Ranking nanobody variants against a bacterial ABM domain-containing protein

The target is an ABM domain-containing protein from bacteria.

Target sequence: MNTQPIHVFAKWQVKPAHLETVLGLLPEVVHQSTSEKGNLFYQIHQDNADPNVLILFEGYTDETALQDHRDSHYFQNIVIAQIVPLLEKRELNLTTPMSL

Starting nanobody, numbered sequentially along the chain: QVQLQESGGGLVQAGGSLRLSCAASERIDPSYFMGWYRQAPGKEREFVATIWGRDGTYYADSVKGRFTISRDNAKNTVYLQMNSLKPEDTAVYYCAADLQRGNVIRDYWGQGTQVTVSS

Folding the sequences together gives this model.
Amino acid sequence: MNTQPIHVFAKWQVKPAHLETVLGLLPEVVHQSTSEKGNLFYQIHQDNADPNVLILFEGYTDETALQDHRDSHYFQNIVIAQIVPLLEKRELNLTTPMSL
Amino acid sequence: QVQLQESGGGLVQAGGSLRLSCAASERIDPSYFMGWYRQAPGKEREFVATIWGRDGTYYADSVKGRFTISRDNAKNTVYLQMNSLKPEDTAVYYCAADLQRGNVIRDYWGQGTQVTVSS
């Protein structure tokens, strides 16, 4: 049963001088991510206390869908190539939604 | 603590070659990216190349065709072969990798290795 949804909670600590640059790149990331066949949602939140902290909540139908996201040209070109060098740190938790 | 150790930097004449290595102290999941970034004095850190999965590679336009990234998963090591080096390639080169500890994935960075290309 490896077809369960995967939910990703990501935290990006943006270098203070680069927040506006990162925010400018995000609309294309959201558009491309939500256009993927296996994407369930892609939501970006700004921390209430520190505007340089972004919290992402993403959903994928399975592990293959998550890997397709990582393998995409836009992810490599925008996130890996342009956003990552502007972050202080980046952390992700992979989770399975519980049925409660 | 997870550590990434870079090696292979140095001084080289324009047109020359260097091979950088980055060894991780823990096993690297090949489904996550590893890559190289660089930073010249007074400039922002910039992307150079990444490798992920079995054969996924992506290069900055400025190095495409001259640099090759590769990986030896048995040794937890990523390599950057740099050919046809130019003075503009002079920078500190940083290895970066996504590594999983428990259910958390974080990016880790090496201390950097200096590459200096003289004309």
């Amino acid at each position: 049963m490896n077809t369960q949804p995967i939910h990703v909670f990501a935290k990006w600590q943006v270098k203070p001088a680069h927040l506006e640059t990162v925010l400018g790149l995000l609309p294309e990331v959201v558009h491309q991510s939500t256009s993927e066949k296996g994407n369930l949602f892609y939501q970006i939140h700004q921390d209430n206390a520190d505007p340089n902290v972004l919290i992402l909540f993403e959903g994928y139908t399975d592990e293959t869908a998550l890997q397709d996201h990582r393998d995409s040209h836009y992810f490599q070109n925008i996130v890996i190539a342009q956003i990552v060098p502007l972050l202080e740190k980046r952390e992700l938790n992979l989770t399975t939604p519980m049925s409660l | 603590q997870v550590q990434l150790q870079e090696s292979g930097g140095g001084l080289v004449q324009a047109g020359g070659s260097l091979r950088l290595s980055c060894a991780a102290s823990e096993r690297i999941d090949p489904s996550y990216f590893m890559g190289w970034y660089r930073q010249a004095p007074g400039k922002e850190r910039e992307f150079v190349a990444t490798i992920w999965g079995r054969d996924g590679t992506y290069y900055a336009d400025s190095v495409k065709g001259r640099f090759t990234i590769s990986r030896d998963n048995a040794k937890n090591t990523v390599y950057l072969q740099m050919n046809s080096l130019k003075p503009e390639d002079t920078a500190v080169y940083y290895c970066a990798a996504d590594l999983q500890r428990g259910n958390v994935i974080r990016d880790y960075w090496g201390q950097g290795t200096q590459v200096t290309v003289s004309s």

All structures and binding effects here are model predictions, and experiments might show something different.

Round 1. What does S31Q, a longer polar side chain in the binder's CDR1, do to the starting design?

Prediction: Computed affinity is about the same. S31 only grazes target Q67 and R70, whereas glutamine rests against Q67 and forms a backbone hydrogen bond with it. Elsewhere, binder E44 loses its hydrogen bond to target H18, which may offset the gain. The starting design remains the running best.

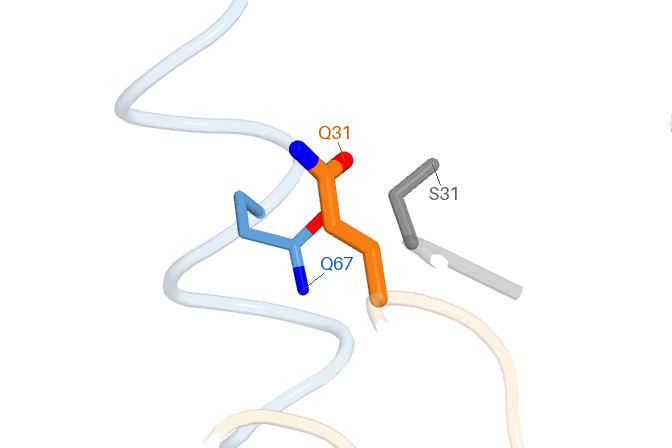
S31Q beside target Q67, with the old side chain in gray, the new one in orange and the target's residues in blue. Throughout, dashed lines are the polar contacts of just the one model drawn; the description keeps to bonds found in a majority of the models.

Round 2. How does the design fare when Y58F removes a hydroxyl group from CDR2?

Prediction: The calculation shows no real preference. Tyrosine lies against target H73, Q76 and N77 and hydrogen-bonds to N77. Phenylalanine gives up that bond and the H73 contact but reaches target A81, suggesting that the hydroxyl is dispensable. The edit is not kept.

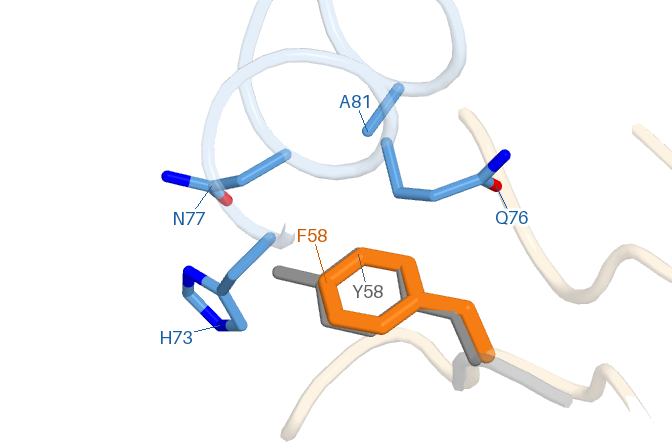
Y58F with target H73, Q76, N77 and A81.

Round 3. What follows when T50F puts an aromatic ring in place of a small CDR2 residue?

Prediction: Modelled affinity falls, so T50 stays. Both side chains touch target I80. With the ring present, binder F33 gains contacts with target R70, F75 and Q76, while binder D107 loses a hydrogen bond to the backbone of target R90. The bulk may shift the fit unfavorably despite the added contacts.

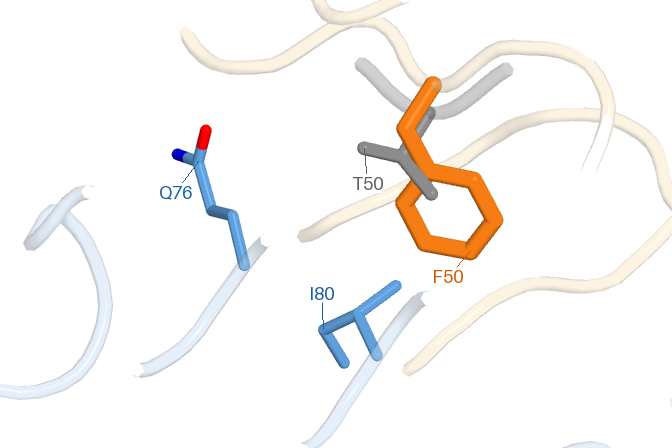
T50F with target Q76 and I80.

Round 4. How does Y32Q + I105E, which makes CDR1 and CDR3 more polar, compare with the running best?

Prediction: The pair is disfavored by the calculation and dropped. Y32 leans on target R70, but Q32 finds no lasting partner. E105 keeps the backbone hydrogen bond with target L92 and gains a salt bridge to R70, yet loses isoleucine's contact with target L94. A carboxylate may be poorly suited to these nonpolar leucines, although neither edit is tested alone.

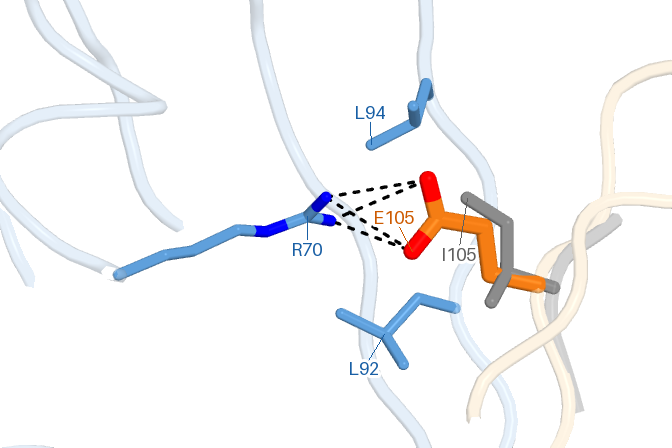
I105E with target R70, L92 and L94.

Round 5. What is the effect of R106N + D107K, which removes one CDR3 charge and reverses the next?

Prediction: Computed affinity falls sharply. In the running best, R106 forms a salt bridge with target E91, and D107 pairs backbone to backbone with target R90. The variant cannot be placed reliably on the target, so its contacts are unknown. Removing the partner of E91 while bringing a positive charge toward R90 plausibly spoils the charge match. Neither edit is kept.

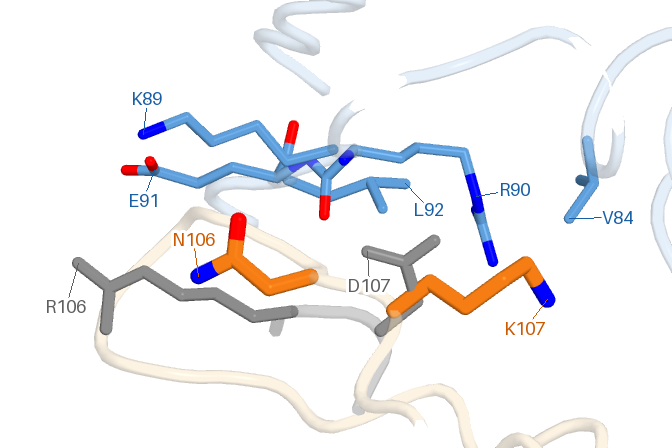
R106N + D107K laid onto the earlier design's pose, with target V84, K89, R90, E91 and L92.

Round 6. Where does F33E + I105M rank, with an acid in CDR1 and a flexible nonpolar residue in CDR3?

Prediction: It is strongly disfavored by the calculation and set aside. Position 33 still touches target I80, and M105 retains isoleucine's contacts with target L92 and L94. However, binder Y32 leaves target R70, and binder Y37 loses its hydrogen bond to the I80 backbone. Replacing a ring with a charge against nonpolar I80 is a likely cost, though methionine may contribute.

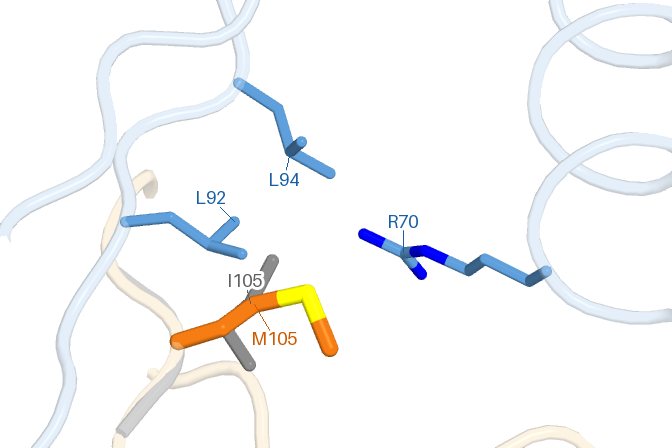
I105M with target R70, L92 and L94.

Round 7. What happens when neighboring CDR3 residues change in N103S + V104M?

Prediction: Modelled affinity holds level. N103 only skims the target strand from L92 to L94, whereas serine hydrogen-bonds to N93 and pairs with the L94 backbone. Methionine keeps valine's contact with target E91 and extends to N93. These additions bring no clear advantage, and the running best stands.

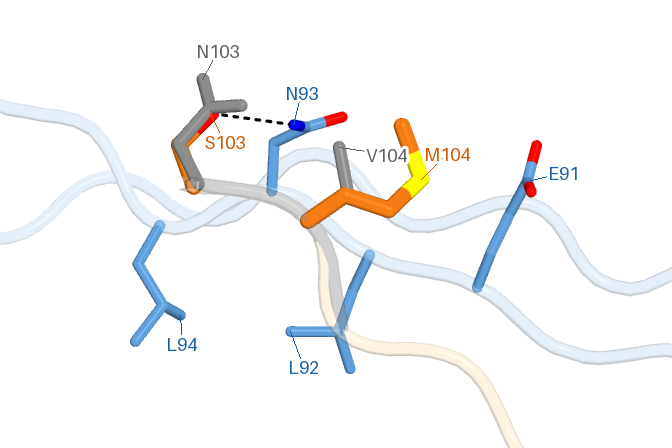
N103S + V104M with target E91, L92, N93 and L94.

Round 8. How does the calculation treat I105N + D107Y, both in CDR3?

Prediction: The pair is disfavored and not carried forward. Both positions keep their backbone pairing with the target strand, but N105 lacks isoleucine's contact with target L94. Y107 gains contact with target V84 while giving up aspartate's additional hydrogen bond to target R90. Less nonpolar surface at 105 or the missing negative charge near R90 could be responsible.

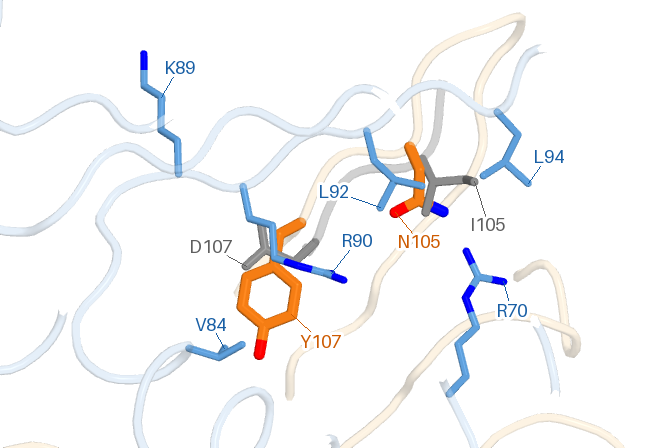
I105N + D107Y with target R70, V84, K89, R90, L92 and L94.

Round 9. What comes of Y58L, which trades a CDR2 ring for a smaller, branched side chain?

Prediction: Computed affinity rises, and this variant becomes the running best. Leucine touches only target N77, without tyrosine's hydrogen bond or its contacts with target H73 and Q76. Binder W52 also loses a hydrogen bond to target D71. These losses do not explain the gain. Since phenylalanine makes little difference here, a compact aliphatic group may simply fit this helix better than a ring.

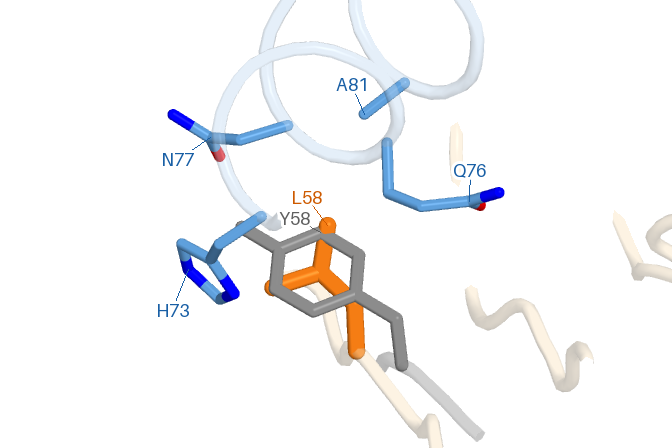
Y58L with target H73, Q76, N77 and A81.

Round 10. With L58 in place, what does the same substitution do in CDR1, as Y32L?

Prediction: There is little change in modelled affinity. Leucine sits against target R70 as tyrosine does, and binder N103 gains a hydrogen bond to the backbone of target L94. Position 32 does not appear to need a ring, but the edit is not adopted.

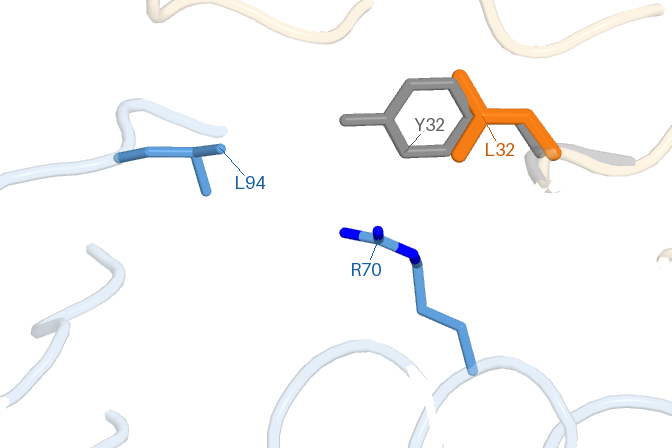
Y32L with target R70 and L94.

Round 11. How does Y32N + F33W fare, shrinking one CDR1 side chain and enlarging the next?

Prediction: The calculation favors the pair, and both edits join Y58L in the running best. N32 largely withdraws from target R70, while W33 takes over phenylalanine's place against target I80. Binder D98 gains a salt bridge to R70, binder T50 trades its I80 contact for a hydrogen bond to target Q76, and binder N103 bonds to the backbone of target L94. The larger ring may cover I80 better, and the smaller neighbor may free R70, but their contributions cannot be separated.

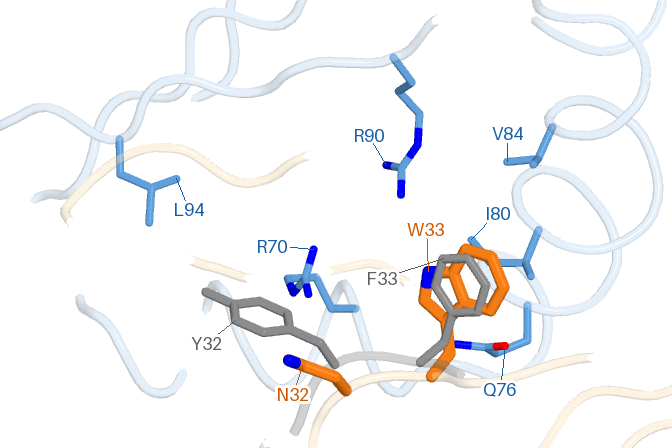
Y32N + F33W with target R70, Q76, I80, V84, R90 and L94.

Round 12. What results from S31K + W52T, adding a charge to CDR1 and removing bulk from CDR2?

Prediction: Expected affinity stays about where it is, and neither edit is kept. K31 retains serine's backbone hydrogen bond to target Q67 and also lies against it. T52 still touches target D71 and Q76, but lacks tryptophan's bond to the D71 backbone and its contact with target H73. New salt bridges from binder R54 to target D68 and D71 may compensate.

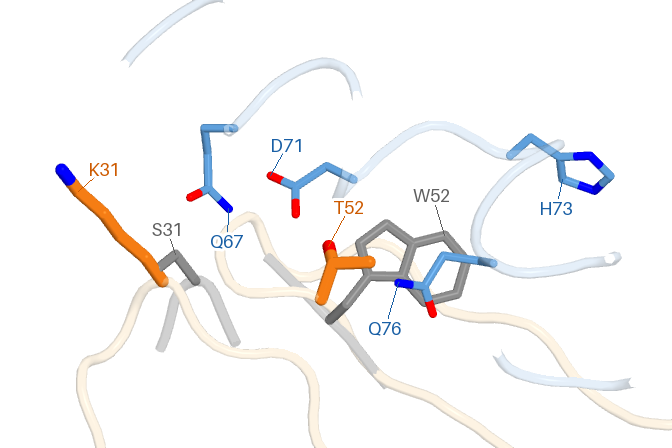
S31K + W52T with target Q67, D71, H73 and Q76.

Round 13. How does the CDR1 pair S31N + W33Y compare with the running best?

Prediction: The calculation rates them about equally, so the running best is unchanged. N31 touches target Q67 without serine's backbone hydrogen bond, and binder T50 loses its bond to target Q76. Tyrosine meets target I80 as tryptophan does, suggesting that more than one kind of aromatic ring can serve at 33.

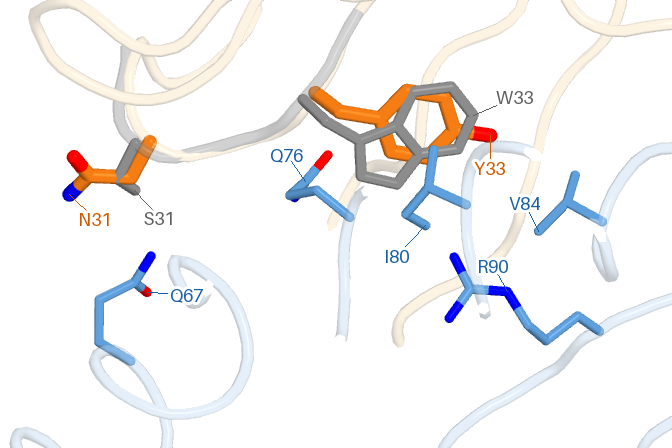
S31N + W33Y with target Q67, Q76, I80, V84 and R90.

Round 14. What does D98I + I105V do, making one CDR3 residue nonpolar and shortening another?

Prediction: Modelled affinity falls, and the pair is discarded. D98 forms salt bridges with target R70 and R90, whereas I98 merely brushes R90. V105 preserves the backbone bond with target L92 and the contact with target L94. The lost charge pairing is therefore the likelier cause, though it is not isolated.

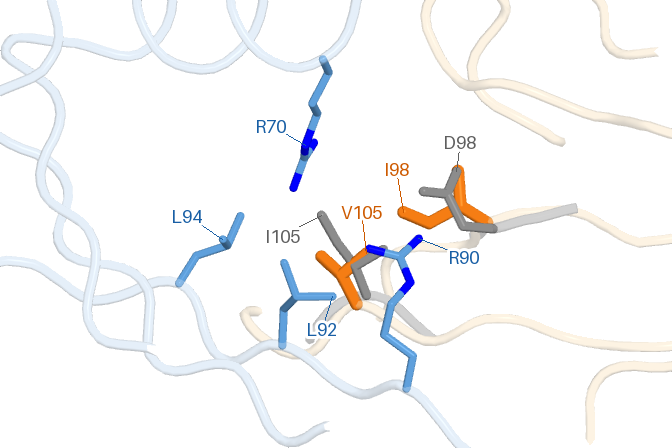
D98I + I105V with target R70, R90, L92 and L94.

Round 15. What is the outcome of W52L + V104M, in CDR2 and CDR3?

Prediction: This combination is disfavored by the calculation and left behind. Leucine still touches target D71 but loses tryptophan's hydrogen bond there and its reach to target H73 and Q76. Position 104 moves from target E91 to N93, and binder R45 comes near the like-charged target K15. Reduced helix coverage may matter here because the R54 salt bridges seen with T52 do not appear, though V104M could share the cost.

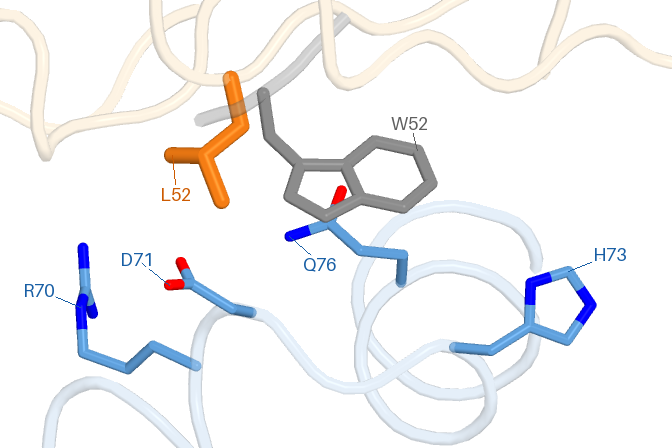
W52L with target R70, D71, H73 and Q76.

Round 16. How does the design respond to D29S + L99F, which removes a CDR1 charge and adds a CDR3 ring?

Prediction: Computed affinity rises, and both edits enter the running best. Neither position makes lasting contact with the target before or after, so the contacts offer no explanation. An effect on loop shape or overall charge is possible, and either edit could be responsible.

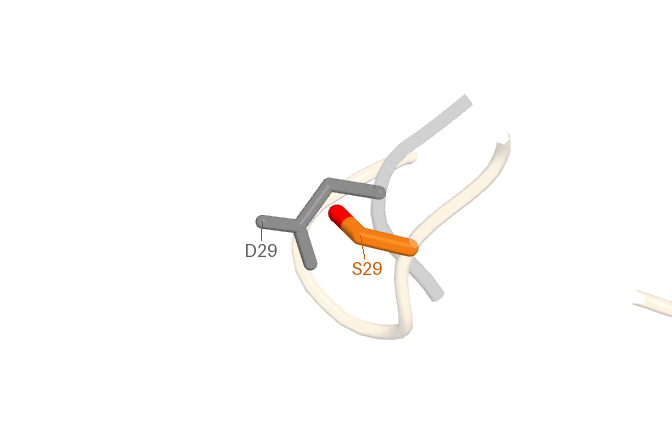
D29S, with no target residue close enough to be drawn.

Round 17. What happens with T50Y + D107E, a larger CDR2 residue together with a longer CDR3 acid?

Prediction: Expected affinity falls steeply, and the running best stands. Y50 touches target I80 but loses threonine's hydrogen bond to target Q76. E107 keeps the salt bridge with target R90 but loses aspartate's backbone pairing, and binder N103 loses a hydrogen bond to target L94. Bulk at 50, also disfavored in round 3, may combine with a loosened CDR3 strand.

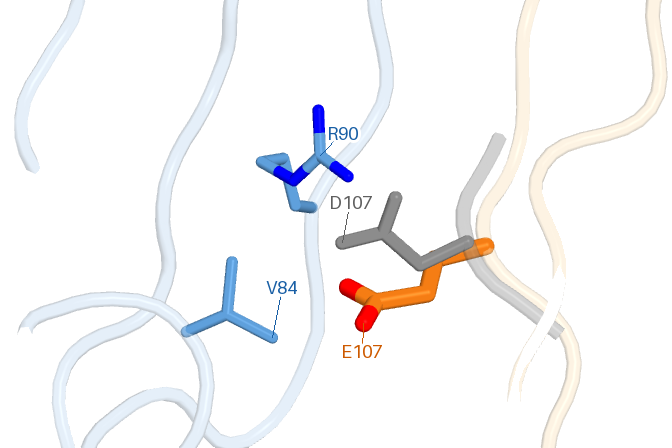
D107E with target V84 and R90.

The best design overall carries D29S + Y32N + F33W + Y58L + L99F. The calculation ranks it far above the start and models its interface with confidence.

Final sequence: QVQLQESGGGLVQAGGSLRLSCAASERISPSNWMGWYRQAPGKEREFVATIWGRDGTLYADSVKGRFTISRDNAKNTVYLQMNSLKPEDTAVYYCAADFQRGNVIRDYWGQGTQVTVSS

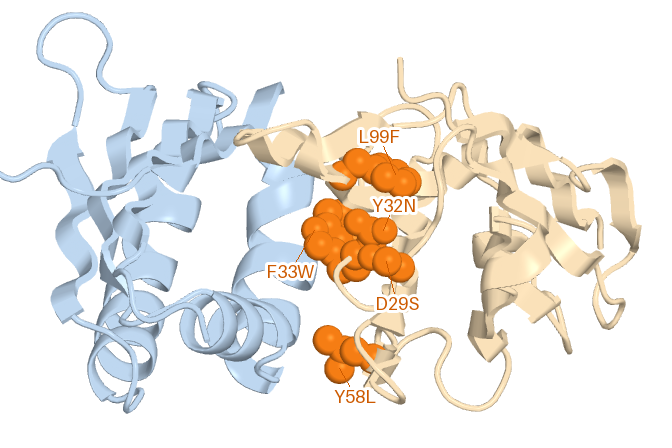
The whole final complex, with the target in pale blue, the binder in pale orange and the side chains that differ from the start as orange spheres.

The predictions favor a binder whose CDR3 runs along the target's strand, with binder N103, I105 and D107 pairing backbone to backbone with target L94, L92 and R90, respectively. Complementary charges accompany this pairing: binder D98 meets target R70 and R90, binder R106 meets target E91, and binder D107 also meets R90. Isoleucine at 105 and aspartate at 107 look worth keeping, since every variant replacing them is disfavored, although each carries a second edit.

Against the target's helices, the predictions favor an aromatic ring at binder position 33 over target I80, a small residue such as threonine at 50 beside target Q76, and leucine at 58 against target N77. Binder W52 spans target D71, H73 and Q76. The framework adds support, with Y37, F47 and W109 covering target I80, A81, V84 and P85, and binder E44 bonding to target H18. Binder positions 31 and 32 appear tolerant, while S29 and F99 are favored together without steady target contact.

The calculations argue against a bulky ring at binder position 50 and, on the evidence of paired edits, against an acid at 33, leucine at 52, polar residues at 105, and changes that remove CDR3's matching charges or disturb its backbone pairing with the target.